# Side-chain choices in a minibinder against a Roadblock/LC7 domain

The target, a Roadblock/LC7 domain-containing protein from Paracoccaceae: MTPSALNAFRRKLTDCELAVYVDLESRTVLSSDGALHFPQEYLDALCACAADLLASGPKREGPVEHVLFLSPTGSRMFFRNLAEPNEALCCICAAEVAVGTLIDTARAALAGEDPAE

The starting minibinder, 68 residues long: MYLAIIKFRLEGEKYNKIVMKPVNSEEEAEKFFKEYKKLYGVKGYAIKKIKKVKSVKPSDYVDDIKNV

This is the structural model for those sequences.
């Protein structure tokens, strides 16, 4: 995803402070967009977290599409791009986001970001 | 406080979905599981876990999530 597409995604979510697009295999930040400046160390830590959370757990029941953390003091989303399964969209919001809104918005953003077909 | 965790896979899909929410009681955790199940129309097997926790940062629970 481009920084412009990340900005569009981030702006659709309430109080979303950071969106990051990552490569899960190499654990590399591909692009980011933030309402504030975030140091690279923070982006790299978020990327590592996404890679760990979206990896198969010890039960090995298959790959993970998304992991959502929903809290009144902040929400985090880690959403695998199913069209490019080694890539993921992540975000941090300062408030609780409705789960349906978060998922629908992430899927719409990922669908619009696949022009390489 | 508690961390409510639900992991499930919809019929016909190969990818699992995981959602976590901090709650103040086990009753609130069960309410969250019911609301989430209705939202997705969950059919089939879902793993539900309630864990007593001191803090609610996602980075604190990466290893715990791998064990769900």
């Amino acid at each position: 995803m481009t920084p412009s597409a990340l900005n569009a995604f981030r702006r659709k979510l309430t109080d979303c402070e950071l969106a990051v697009y990552v490569d899960l295999e190499s654990r590399t930040v591909l692009s980011s967009d933030g309402a504030l400046h975030f140091p690279q160390e923070y982006l790299d830590a978020l990327c590592a977290c996404a890679a760990d959370l979206l990896a198969s757990g010890p039960k090995r029941e298959g790959p993970v599409e998304h992991v959502l953390f929903l809290s009144p003091t902040g929400s985090r989303m880690f959403f695998r791009n199913l069209a490019e399964p080694n890539e993921a969209l992540c975000c941090i919001c300062a408030a609780e986001v409705a789960v349906g809104t978060l998922i629908d918005t992430a899927r719409a953003a990922l669908a619009g970001e696949d022009p390489a077909e | 406080m508690y961390l409510a965790i639900i992991k499930f896979r919809l019929e016909g899909e190969k990818y699992n979905k995981i959602v976590m929410k901090p709650v103040n009681s086990e009753e609130e955790a069960e309410k969250f599981f019911k609301e989430y199940k209705k939202l997705y129309g969950v059919k089939g097997y879902a793993i539900k876990k309630i864990k007593k926790v001191k803090s609610v940062k996602p980075s604190d629970y990466v290893d715990d999530i791998k064990n769900v």

The site centred on a target strand running from His66 to Ser71. The binder's second strand paired with it through backbone hydrogen bonds and also met the preceding target loop, around Pro63 to Glu65. The binder's first helix rested against target Val99, while its second reached target Asp52, Leu53, Phe69 and Arg76.

All structures and changes in binding described here were computed, with none measured in the lab. Each step mutated the binder and was compared with the baseline, the best design up to that point.

## The contacts flanking the paired strands

With p.Tyr15Met in place, the target was predicted to be engaged about as well as by the starting design. In this binder loop, methionine covered the same target residues as tyrosine: Pro63, Val64, Glu65, Arg80 and Leu82. The aromatic ring therefore seemed dispensable, but a tie always left the baseline unchanged.

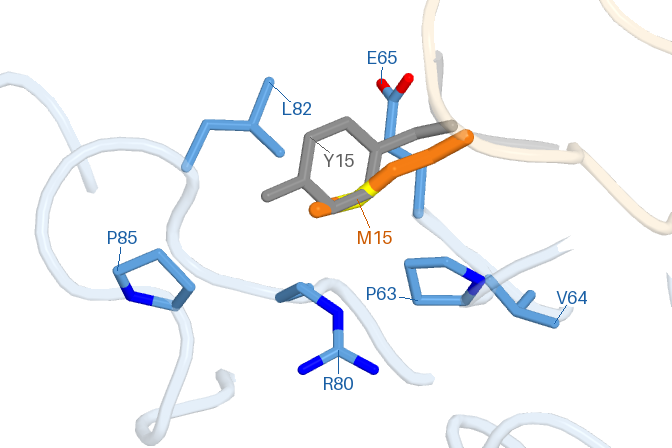
Mutation p.Tyr15Met near target Pro63, Val64, Arg80 and Leu82, with the old side chain gray, the new one orange and target residues blue. Dashes in these pictures mark polar contacts in a single prediction; a bond that most other predictions lack is treated as absent in the text.

The p.Tyr36Phe variant performed like the baseline in the model. Removing the hydroxyl cost this first-helix residue its steady contact with target Val99, suggesting that the tyrosine's contact had contributed little.

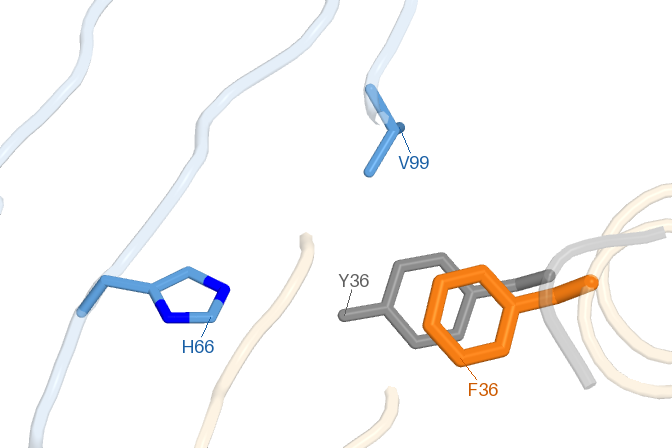
Mutation p.Tyr36Phe beside target His66 and Val99.

In the second helix, p.Pro58Leu boosted predicted binding and was carried forward. Proline had lain against target Phe69 and Arg76; leucine kept both and also reached Phe78. Its longer nonpolar side chain probably filled this aromatic patch more completely.

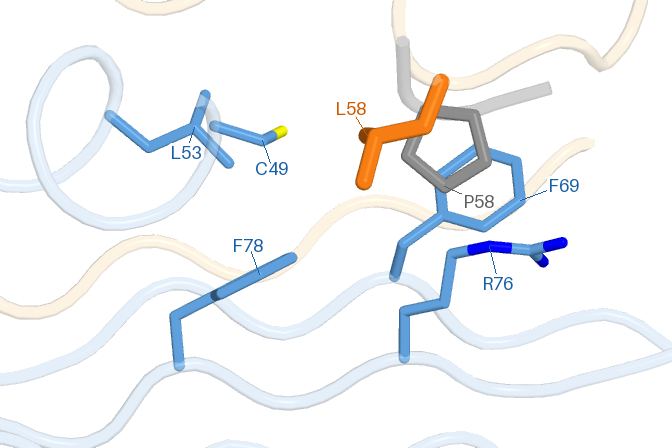
Mutation p.Pro58Leu among target Cys49, Leu53, Phe69, Arg76 and Phe78.

Per the model, p.Ile65Val probably left recognition of the target intact. The smaller side chain, further along the same helix, still met target Leu53 and added Val67. Either branched hydrophobic residue appeared adequate.

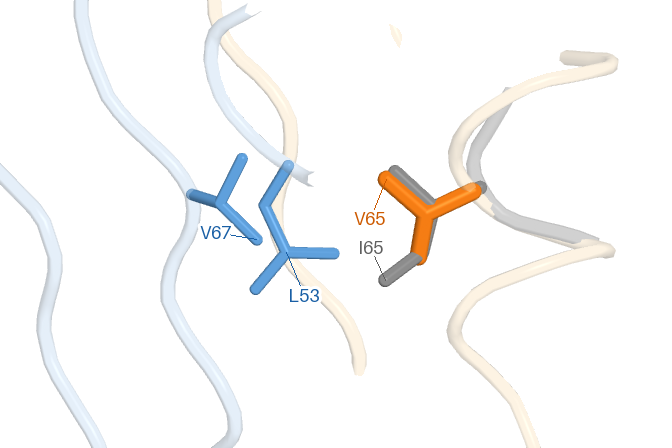
Mutation p.Ile65Val beside target Leu53 and Val67.

## The pairing strand and its neighbours

With p.Lys21Val and p.Val56Ile together, modelled engagement was worse than the baseline's, and both were dropped. Binder strand position 21 exchanged a salt bridge to target Glu96 for a glancing contact with Leu70, and binder Lys17 stopped packing against target Glu65. Meanwhile, the loop isoleucine sat more firmly on target Phe69 than valine had. Neither mutation was tested alone, so the loss could not be assigned.

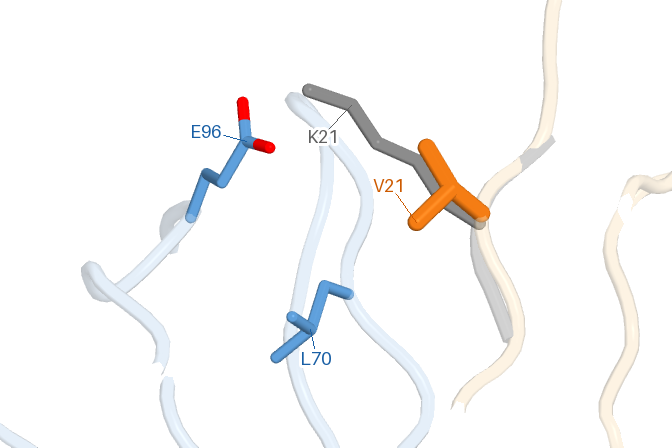
Mutation p.Lys21Val near target Leu70 and Glu96.

The p.Pro22Val variant outperformed the baseline in the prediction and replaced it. Valine retained the contacts with target Phe69 and Ser71, reached Pro72 and formed a backbone hydrogen bond with Leu70. Proline lacks an amide hydrogen, whereas valine has one and favors strands, so longer pairing together with the added packing plausibly explained the gain. Elsewhere, binder Lys21 took over from Val19 against target Leu70, and binder Lys66 lost its packing against target Asp52.

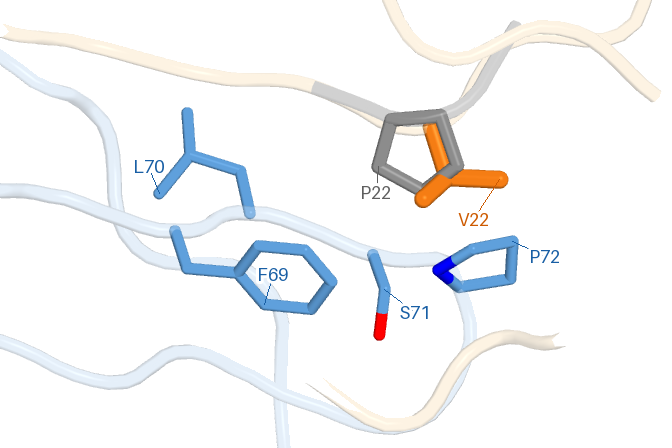
Mutation p.Pro22Val alongside target Phe69, Leu70, Ser71 and Pro72.

Together, p.Met20Ala and p.Tyr36Met greatly boosted predicted binding, and both entered the baseline. Alanine kept the strand's backbone bonds to target Leu68 and Leu70 but gave up contact with Phe69, while the new helix methionine met target Val99 as tyrosine had. Binder Tyr40 gained packing and a hydrogen bond with target His66, and binder Leu58 reached target Cys49. Reduced bulk may have let both helices settle against the target, although neither mutation could be credited separately.

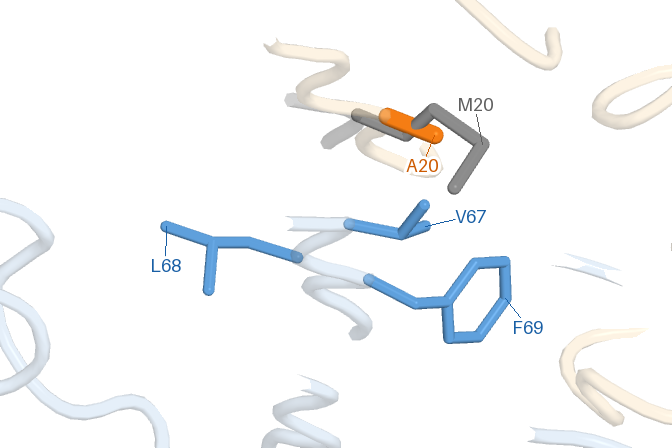
Mutation p.Met20Ala opposite target Val67, Leu68 and Phe69.

According to the model, p.Leu3Tyr probably impaired recognition, so leucine stayed. Leucine, on the binder's first strand, had only grazed target Phe69, whereas tyrosine pressed against it. Binder Ile65 gained target Val67, but binder Leu58 lost target Cys49. The large ring may have disturbed the seating of the second helix.

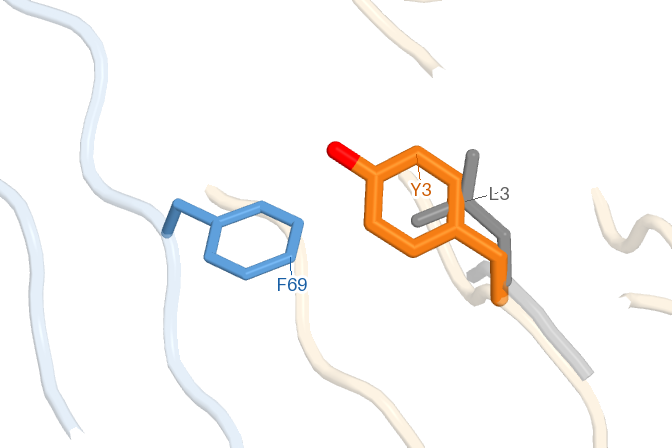
Mutation p.Leu3Tyr beside target Phe69.

## The rim of the interface

With p.Tyr15Arg and p.Asn16Tyr, predicted engagement matched the baseline's. Arginine preserved the binder loop's packing but brought positive charge near target Arg80. At binder position 16, tyrosine kept the main-chain pairing with target Pro63 and Glu65 while losing asparagine's side-chain bonds to the target backbone at Glu61, Gly62 and Pro63. These apparent costs were either small or offset in ways the contacts did not show.

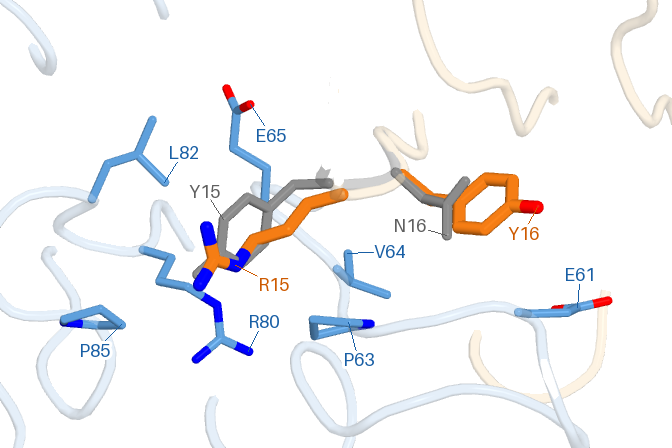
Mutations p.Tyr15Arg and p.Asn16Tyr near target Glu61, Pro63, Glu65 and Arg80.

The next step assessed p.Asn67Gln, and the modelled binder performed like the baseline. Neither amide, near the end of the second helix, made lasting contact with the target.

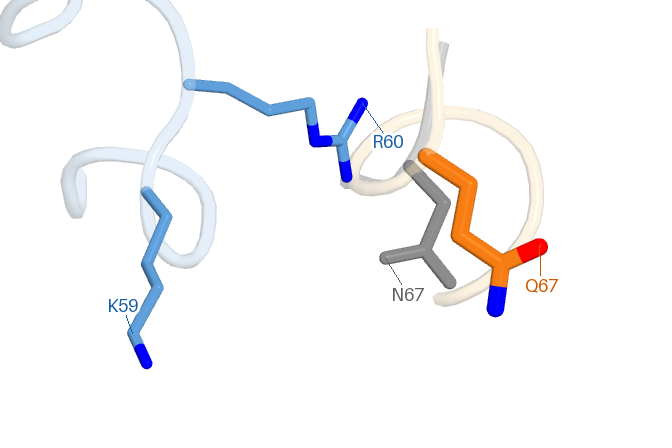
Mutation p.Asn67Gln with target Lys59 and Arg60.

In this binder, p.Leu3Ile did not appreciably alter predicted binding. Isoleucine, the same size as leucine, also just brushed target Phe69. A new hydrogen bond from binder Arg9 to the backbone of target Glu61 brought no evident benefit.

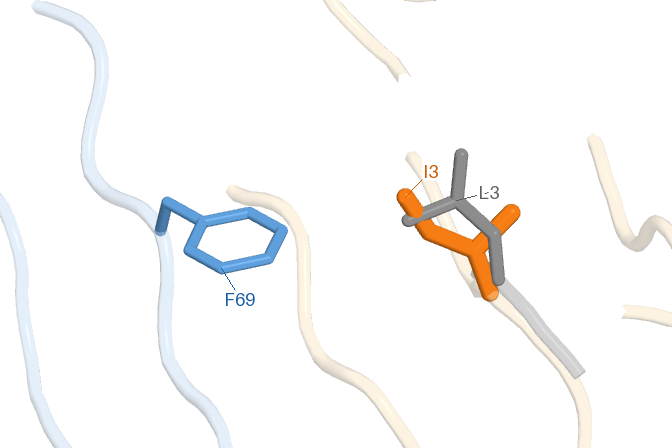
Mutation p.Leu3Ile beside target Phe69.

## The central strand and the helices beside it

Per the model, combining p.Ile18Trp with p.Met36Phe probably impaired recognition severely, and neither was kept. Tryptophan preserved the strand's packing with target Val64 and Val67 and its backbone bonds to His66 and Leu68. Phenylalanine still met target Val99, but binder Tyr40 no longer rested against target His66. Crowding was a plausible cause. Phenylalanine had been tolerated at binder position 36 earlier, but in a different background, so tryptophan could not take sole blame.

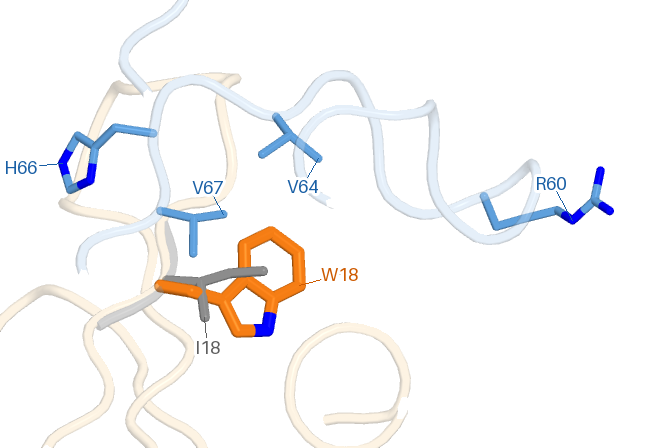
Mutation p.Ile18Trp among target Arg60, Val64, His66 and Val67.

With p.Val19Leu, the target was expected to be held about as well as by the baseline. The longer strand side chain kept target Leu68 and extended to Val99, but the extra hydrophobic contact apparently added little.

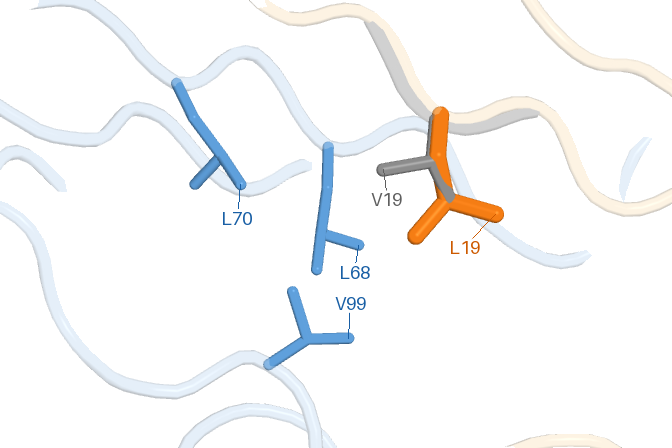
Mutation p.Val19Leu near target Leu68, Leu70 and Val99.

The p.Asn67Glu variant was computed to perform like the baseline. Glutamate introduced a negative charge but, like asparagine, found no steady partner on the target.

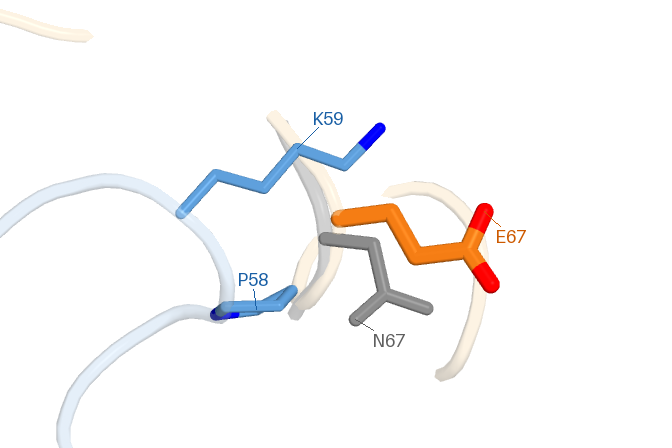
Mutation p.Asn67Glu with target Pro58 and Lys59.

## The surface around target Phe69

Introducing p.Val22His left predicted binding essentially unaltered. Histidine kept valine's packing and backbone bond and added a hydrogen bond to target Ser71, as did the backbone of binder Val56. Polar groups must shed water to form such bonds, which may have cancelled the benefit.

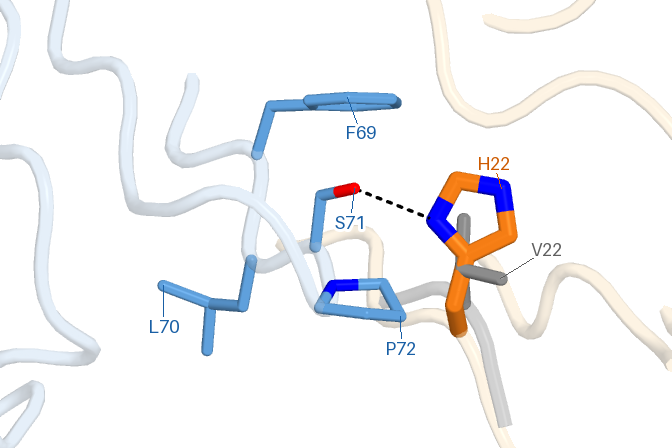
Mutation p.Val22His alongside target Phe69, Leu70, Ser71 and Pro72.

The model suggested that p.Tyr61Trp probably preserved recognition. Either ring on the second helix lay against target Phe69, and an added contact between binder Ile65 and that residue made no clear difference.

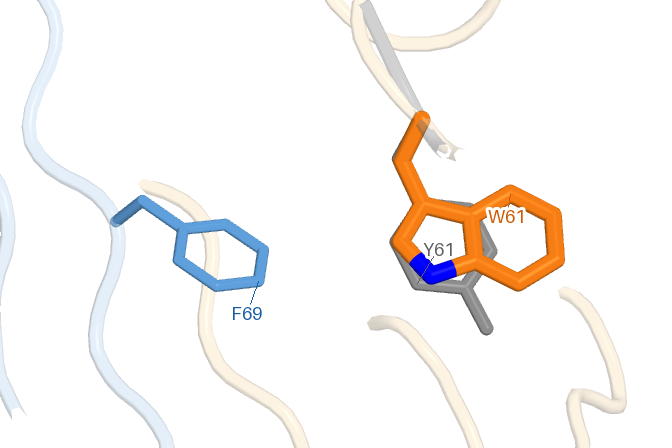
Mutation p.Tyr61Trp beside target Phe69.

With p.Val22Tyr, predicted engagement fell below the baseline's, and valine stayed. Tyrosine retained the backbone bond to target Leu70 and the packing with Phe69 and Ser71, but lost Pro72. Binder Tyr61 also left target Phe69, while binder Ile65 gained it. Valine and histidine had both reached target Pro72, suggesting that side-chain fit mattered alongside strand pairing.

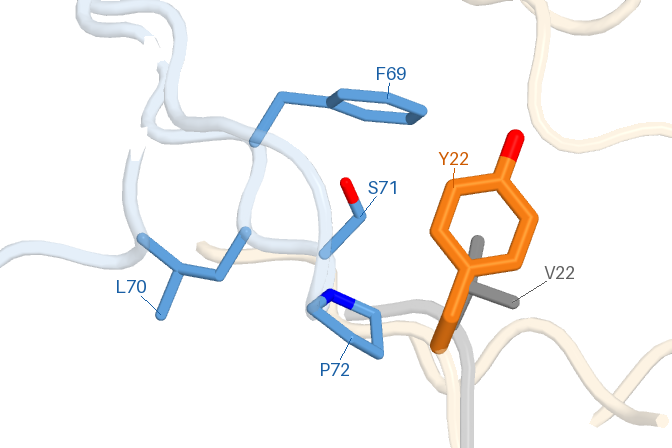
Mutation p.Val22Tyr alongside target Phe69, Leu70, Ser71 and Pro72.

When p.Lys21Asn was assessed, the modelled binder kept level with the baseline. Asparagine stayed against target Leu70 but lost the salt bridge to Glu96. Binder Arg9 bonded to the backbone of target Glu61, and binder Val19 regained target Leu70. The bridge thus appeared dispensable, and its loss alone was unlikely to explain the earlier decline with p.Lys21Val and p.Val56Ile.

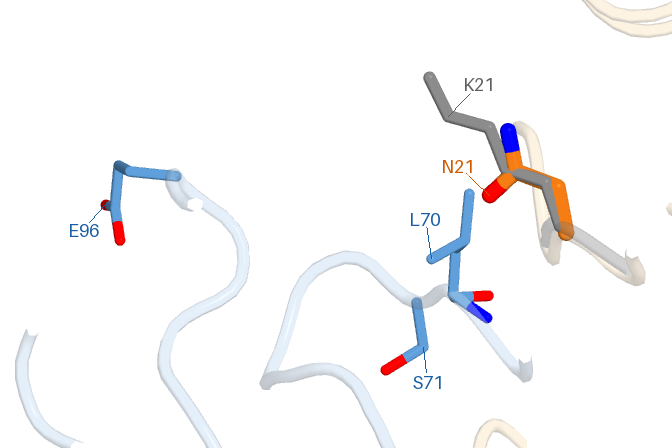
Mutation p.Lys21Asn near target Leu70, Ser71 and Glu96.

In the pairing strand, p.Ala20Lys sharply reduced predicted binding and was rejected. The backbone bonds survived, and the lysine, along with binder Leu3 and Val56, now pressed on target Phe69. However, binder Leu58 lost target Phe78, and binder Val62 shifted from target Leu53 to Cys49. A long, charged side chain probably suited this nonpolar space poorly and displaced the second helix.

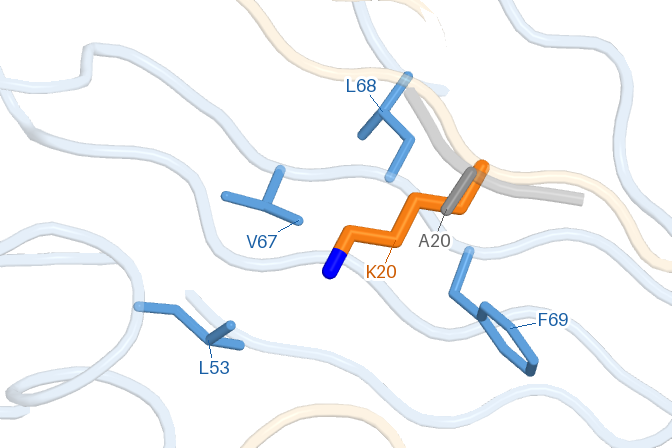
Mutation p.Ala20Lys among target Leu53, Val67, Leu68 and Phe69.

## The whole interface

The best design carried p.Met20Ala, p.Pro22Val, p.Tyr36Met and p.Pro58Leu. It ranked far above the start in predicted binding, and its interface was modelled with confidence.

Its sequence: MYLAIIKFRLEGEKYNKIVAKVVNSEEEAEKFFKEMKKLYGVKGYAIKKIKKVKSVKLSDYVDDIKNV

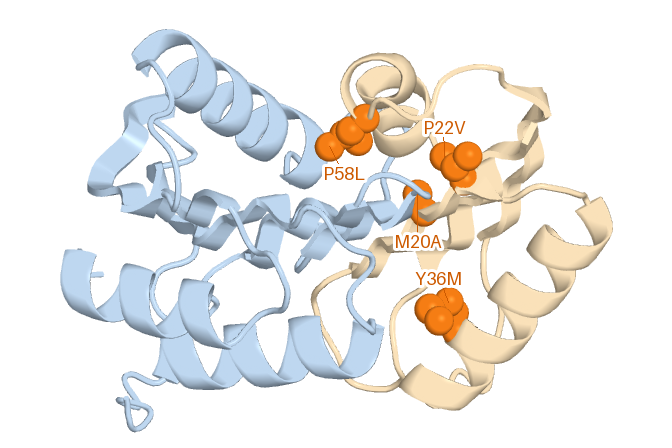
The final complex, with the target pale blue, the binder pale orange and side chains differing from the start as orange spheres.

The predictions favored a binder strand, positions 16 to 22, paired with the target backbone from Pro63 to Leu70. That strand did best with small, uncharged alanine at 20 and with valine or histidine at 22, reaching target Pro72. Binder Ile18 covered target Val64 and Val67. On the helices, the favored arrangement placed binder Leu58 against target Phe69 and Phe78, and binder Met36 and Tyr40 around target Val99, with Tyr40 also bonding to target His66. The support for Met36 came only from paired mutations.

Binder positions 15, 16, 19, 61, 65 and 67 tolerated the replacements tried. The predictions disfavored proline at 22 or 58, tyrosine at 3 or 22, and valine at 21 combined with isoleucine at 56. They weighed most heavily against lysine at 20 and against large aromatics placed together at 18 and 36. Overall, they favored side chains that fitted the space around the paired strands, and extra contacts alone were no assurance of better predicted binding.